Q: The target is bacterial inositol-1-monophosphatase: MGGALLSEVLEFAEDLARRAGVLIAQARADRALDLSYKEGTELLTSADLQADQLIRSEIEKTFPDHYILSEESSPHLTDSAQLRGPLWVIDPIDGTVNYAYNQQQVAVSIAFAEGGQVQVGVVHCPFVGETFTARRDAGAWLNDHAIRTSECSELSRALIGTGFPYAAEGRVALVDRLRRVLGHCRDIRRVGSAAIDLCWVAMGRLDGFYEALKPWDLAAAALIAREAGARVGHLQPVEGELPEELYGRDLVAAAPGIYEQLVALLR

The starting minibinder is: GAEREREERRREMQAKLTPEQKELVAQHSINQLRLQYGPDVTDKQIDKQLRYARDFLNPEEREALRKRARKLRE

A model of the two together, with the target as the first chain:
Amino acid sequence: MGGALLSEVLEFAEDLARRAGVLIAQARADRALDLSYKEGTELLTSADLQADQLIRSEIEKTFPDHYILSEESSPHLTDSAQLRGPLWVIDPIDGTVNYAYNQQQVAVSIAFAEGGQVQVGVVHCPFVGETFTARRDAGAWLNDHAIRTSECSELSRALIGTGFPYAAEGRVALVDRLRRVLGHCRDIRRVGSAAIDLCWVAMGRLDGFYEALKPWDLAAAALIAREAGARVGHLQPVEGELPEELYGRDLVAAAPGIYEQLVALLR
Amino acid sequence: GAEREREERRREMQAKLTPEQKELVAQHSINQLRLQYGPDVTDKQIDKQLRYARDFLNPEEREALRKRARKLRE
């Protein structure tokens, strides 16, 4: 897909993310949220479903032959051909607990991938007026300003983001990693939205980040971080049918100057 | 056509919102412009933000919101 076509895809994705932002902001302020749970204890709101439907319906109307990987409506897409075809990867509300608790760190995440590579990413944070965007090979932006990752080169001075998804690994490994990070960096941050964490690495608000993630948590934001000059990788070899750029079981992202130090610490 | 159908759906959604819900959309739009641009906001930036609210606010309501948004410059 050429540069001019990708700019149109980016404009479409940004328009959708911002429209979904209006929807979820109005829904929360209206206090019309219906709470429920999916897959055990994971929180779900009526706004998640409404935003998913808005985004999905516009994609299906505009690109009827494209595939959609969505936290709320198609979270189990495992067909290798579909995962490597024209694919939209969406999280209508990243940070649903933050959203339900009336906190600001909430994002709408929309990515477009083709051939297993993410081509366009948008992360829109409606409660703070921040929209992160990237096209492959065209750099990363916050609103109208180009962004670059941190020049931090000493892990001991680095600010590191993380989250605590207990389903992916044993609790001992999570505790051990946290202990090692706290013992060797400036401090940690626990924002509550992985998409925001990755975008903060992209602009130097964080120097590094690690978490076990699903594709919709990372697809857009990891592209934004890569395009801003961050290193993005994995602690173990990528396994299974997920393309590498959608694989998040042991994701690490960081400023280039500390990436290898952080990976060594987390192994 | 497809454009006429989208306009009809917008009108249906706009008609379903209470005045309180419409005010929440308007306030969110003002907050977005304030956070992103502050007093340096341009008419083009205002018009772009109003476009994102078109599913919820009719043209008269968006024009009133435009006037409110221009006050950010004061």

A: All structures and shifts in binding discussed here are computed, not measured.

Q: The first round puts glutamate in place of the binder's Tyr52, which rests against target Asp15 and Arg18 from helix 3. Would the predicted complex be more or less stable?

A: Less stable, with no reliable binding pose. Losing the ring and bringing a negative charge near Asp15 may both hurt. The starting design remains the parent, the best so far.

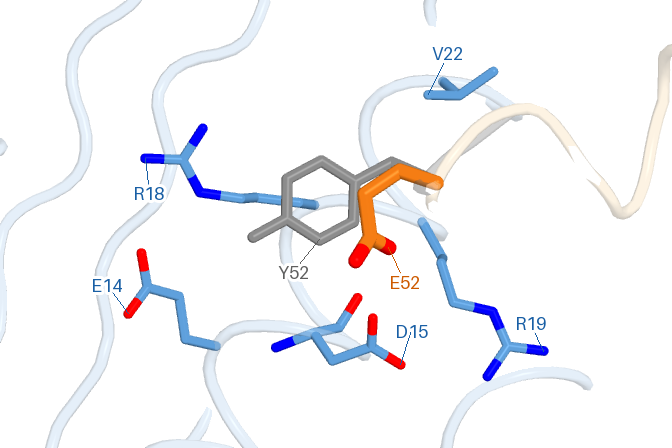
Glutamate (orange) in place of Tyr52 (gray), overlaid on the parent's pose, with target residues including Asp15 and Arg18 in blue. The close-ups each come from a single predicted structure, whose polar contacts are dashed; some don't hold up in repeat predictions, and the text doesn't count them.

Q: In helix 2, binder His28 contacts target Val22, Ala25 and Pro126, while Asp55, in a loop, forms a salt bridge with target Arg19. Would phenylalanine in place of His28, plus asparagine in place of Asp55, make modelled binding worse or better?

A: Worse, and the pose is uncertain. Asparagine gives up the charge that pairs with Arg19, but either change could be responsible.

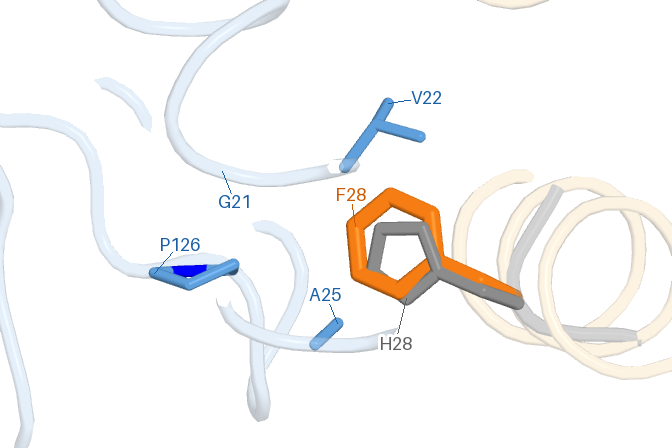
Phenylalanine in place of His28, overlaid on the parent's pose, near target Val22, Ala25 and Pro126.

Q: Binder Arg6, in helix 1, sits near the target's similarly charged Lys61. Tell me if methionine in place of Arg6 compromises binding.

A: Yes, predicted binding is compromised, with no dependable pose. Removing a repulsion sounds helpful, so the contacts don't explain this.

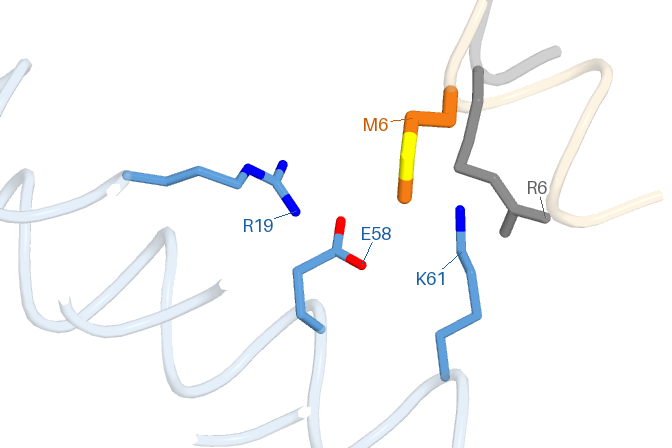
Methionine in place of Arg6, overlaid on the parent's pose, near target Glu58 and Lys61.

Q: Binder Gln49, in helix 3, only grazes target Arg18. Does tyrosine in place of Gln49 render the binder less effective?

A: Yes, it is predicted to be less effective. The ring may be too bulky here, though without a trustworthy pose that is a guess. The parent stays.

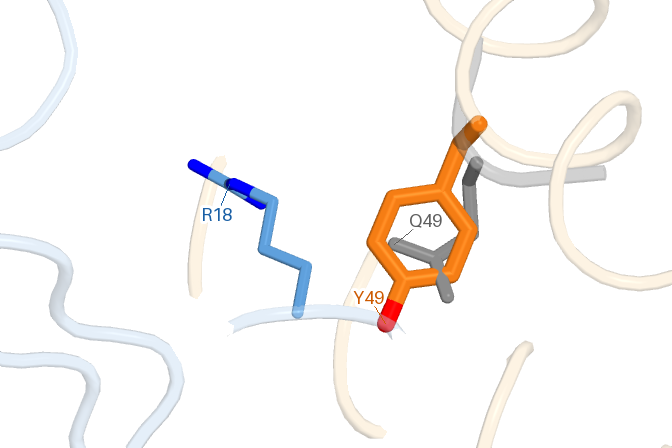
Tyrosine in place of Gln49, overlaid on the parent's pose, beside target Arg18.

Q: Binder His28 lies against target Val22, Ala25 and Pro126. With aspartate in place of His28, does the variant bind less or more avidly than the parent?

A: Far more avidly, by prediction, and it becomes the parent. Asp28 only brushes Val22 and Ala25, while binder Arg6 gains a hydrogen bond to target Thr62. The binder may settle differently, but these contacts hardly explain so large a gain.

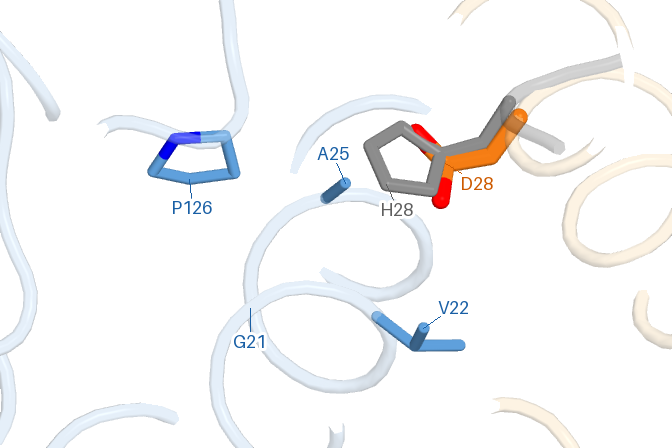
Aspartate in place of His28, with target Val22, Ala25 and Pro126.

Q: Binder Glu20, in helix 2, has no lasting contact with the target. What would you anticipate from lysine in place of Glu20?

A: A predicted improvement, and it is carried forward. Lys20 lightly touches target Asp30, and binder Gln21 now leans on target Gln26. A positive charge probably suits the neighborhood of Asp30 better than a negative one.

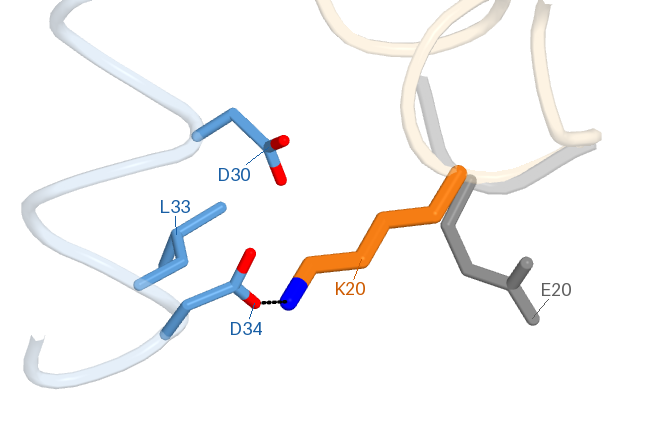
Lysine in place of Glu20, with target Asp30, Leu33 and Asp34.

Q: Binder Leu35, in helix 2, nestles against target Val128 and Gly129. With phenylalanine in place of Leu35, would the complex be more or less stable?

A: Less stable in the model, so leucine stays. The ring touches the same two residues, which leaves the cause unclear; leucine's shape may simply fit better.

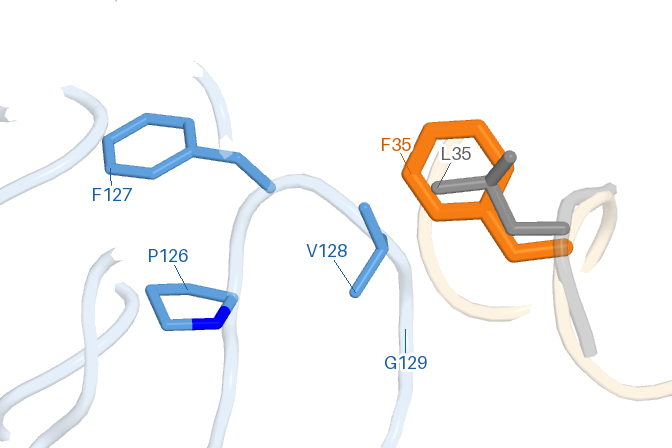
Phenylalanine in place of Leu35, with target Val128 and Gly129.

Q: Binder Arg6 now skims target Glu58, Lys61 and Thr62, and Asp28 skims Val22, Ala25 and Pro126. Would methionine in place of Arg6, with histidine in place of Asp28, make binding worse or better?

A: Better, according to the prediction, and this is the new parent. Met6 lies against Lys61, His28 regains its fuller contacts, and binder Glu5 forms a salt bridge with Lys61. Neither change can take sole credit. Methionine fared worse in the third round, where the only difference was Glu20 instead of Lys20, so context appears to matter.

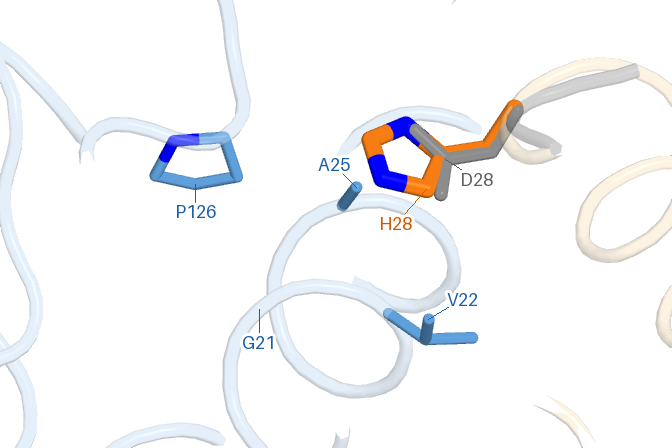
Histidine in place of Asp28, with target Val22, Ala25 and Pro126.

Q: Binder Val25, in helix 2, sits against target Val22 and Gln26. Tell me if leucine in place of Val25 compromises binding.

A: Yes, predicted binding suffers badly, and no convincing pose emerges. The space probably cannot hold a longer side chain.

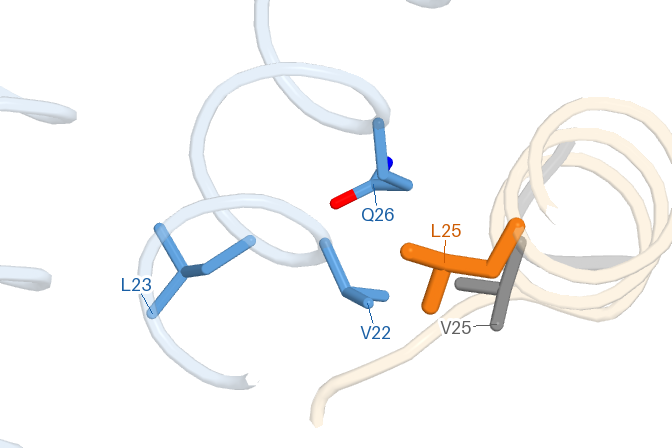
Leucine in place of Val25, overlaid on the parent's pose, near target Val22 and Gln26.

Q: Binder Gln36, in helix 2, touches target Gly129 and Asn143. Arg54, in helix 3, pairs with target Asp15 and lies against Arg19 despite their like charges. Does leucine in place of Gln36, with histidine in place of Arg54, render the binder less effective?

A: Yes, far less effective in the model. Leu36 keeps only Gly129; His54 touches and hydrogen-bonds to Arg19 but lacks the Asp15 salt bridge. Binder Tyr52 gains contact with Arg19, while Lys20, Gln32 and Leu35 lose packing against target Leu33, Pro126 and Gly129, respectively. The lost bridge may matter, but this round cannot separate the changes.

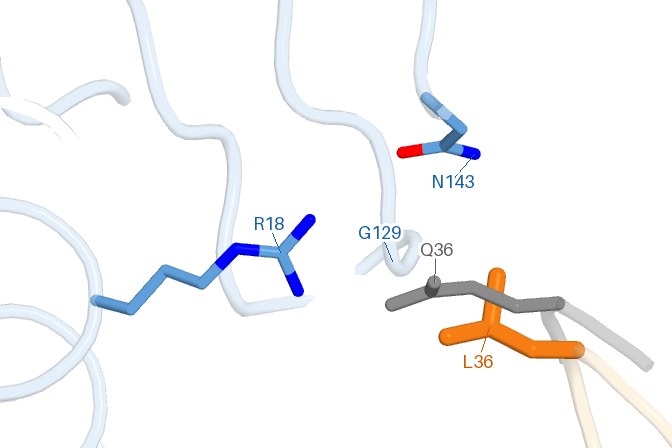
Leucine in place of Gln36, with target Gly129 and Asn143.

Q: The parent still has Leu35 against target Val128 and Gly129. With arginine in place of Leu35, does it bind less or more avidly?

A: Far less avidly, by prediction, with no reliable pose. A long, charged side chain seems to suit this small nonpolar patch even less than phenylalanine does.

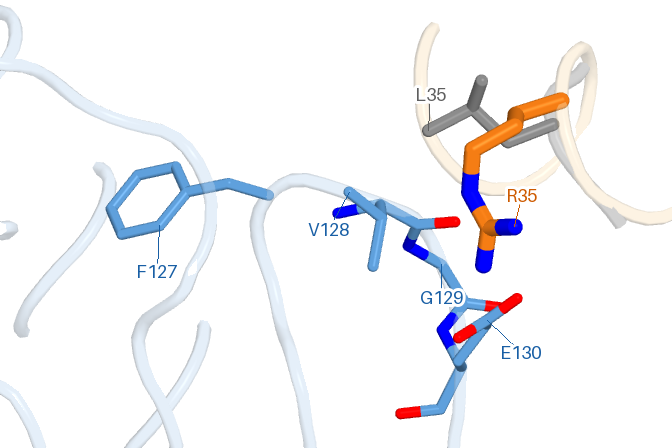
Arginine in place of Leu35, overlaid on the parent's pose, near target Val128 and Gly129.

Q: Binder Arg54 bridges to target Asp15 and rests on Arg19. What would you anticipate from leucine in place of Arg54 alone?

A: A steep predicted decline, and the pose is unresolved. Like histidine, leucine gives up the salt bridge, suggesting that pairing with Asp15 outweighs any repulsion from Arg19.

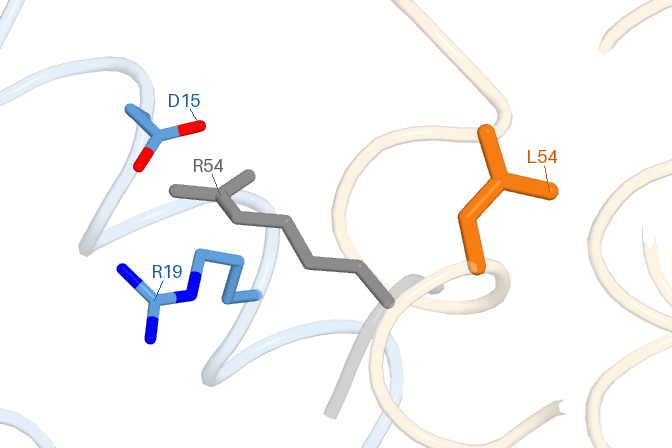
Leucine in place of Arg54, overlaid on the parent's pose, near target Asp15 and Arg19.

Q: Binder Arg9, in helix 1, is close to the positive Lys61 of the target. With glutamate in place of Arg9, would the complex be more or less stable?

A: About equally stable in the model, so the parent stays. Glu9 hydrogen-bonds to target Ser57 and pairs with Lys61, but binder Glu5 loses its own bridge to that lysine. One pairing seems merely to replace another.

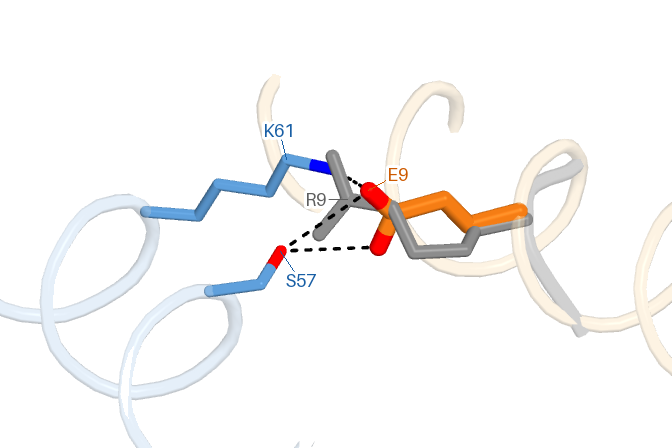
Glutamate in place of Arg9, with target Ser57 and Lys61.

Q: In helix 2, binder Leu24 covers target Ala29, Asp30 and Leu33, and Leu35 meets Val128 and Gly129. Would glutamate in place of Leu24, with phenylalanine in place of Leu35, make binding worse or better?

A: Far worse, the prediction says. Glu24 keeps Ala29 and hydrogen-bonds to target Gln26, but brings a negative charge near Asp30, and Phe35 has no steady contact. Binder Glu5 and Lys20 lose their salt bridges, and Gln36 loses target Gly129. Repulsion plausibly contributes, though phenylalanine is also unfavorable on its own.

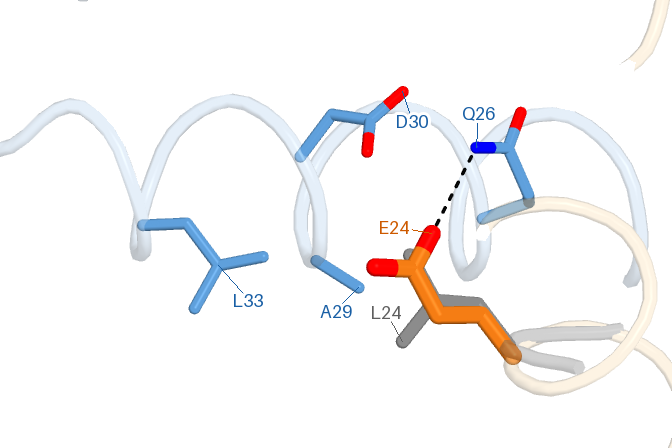
Glutamate in place of Leu24, with target Gln26, Ala29, Asp30 and Leu33.

Q: Which design is best overall?

A: The one from the eighth round, differing from the start only by Met6 and Lys20. It is predicted to bind far better, with a confidently modelled interface. Its sequence is: GAEREMEERRREMQAKLTPKQKELVAQHSINQLRLQYGPDVTDKQIDKQLRYARDFLNPEEREALRKRARKLRE

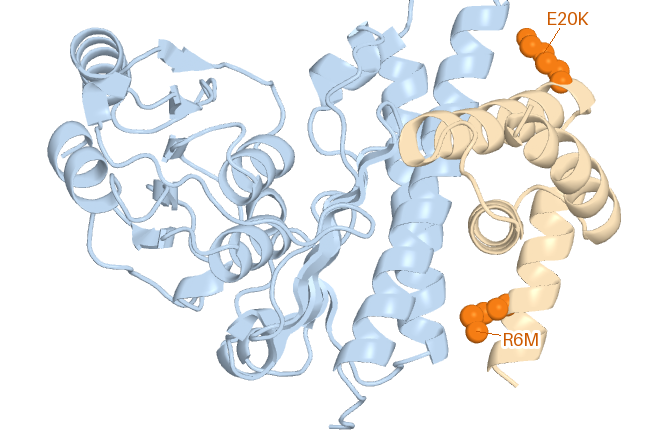
The final complex, with the target pale blue, the binder pale orange, and Met6 and Lys20 as orange spheres.

Q: What does this target want from a binder?

A: The predictions favor a close nonpolar fit along binder helix 2: compact Val25 against target Val22 and Gln26, Leu35 on Val128 and Gly129, and probably Leu24 over Ala29 and Leu33. They also favor binder Tyr52 against target Asp15 and Arg18, and positive charges at binder positions 20 and 54, facing target Asp30 and Asp15.

The best model also pairs binder Asp55 with target Arg19 and Glu5 with Lys61, though neither is tested alone. The choice at binder positions 6 and 28 seems to depend on context, and reversing the charge at 9 gains nothing. The predictions argue against extra bulk at binder positions 25, 35 and 49, acidic side chains facing target Asp15 or Asp30, and giving up the Arg54 salt bridge.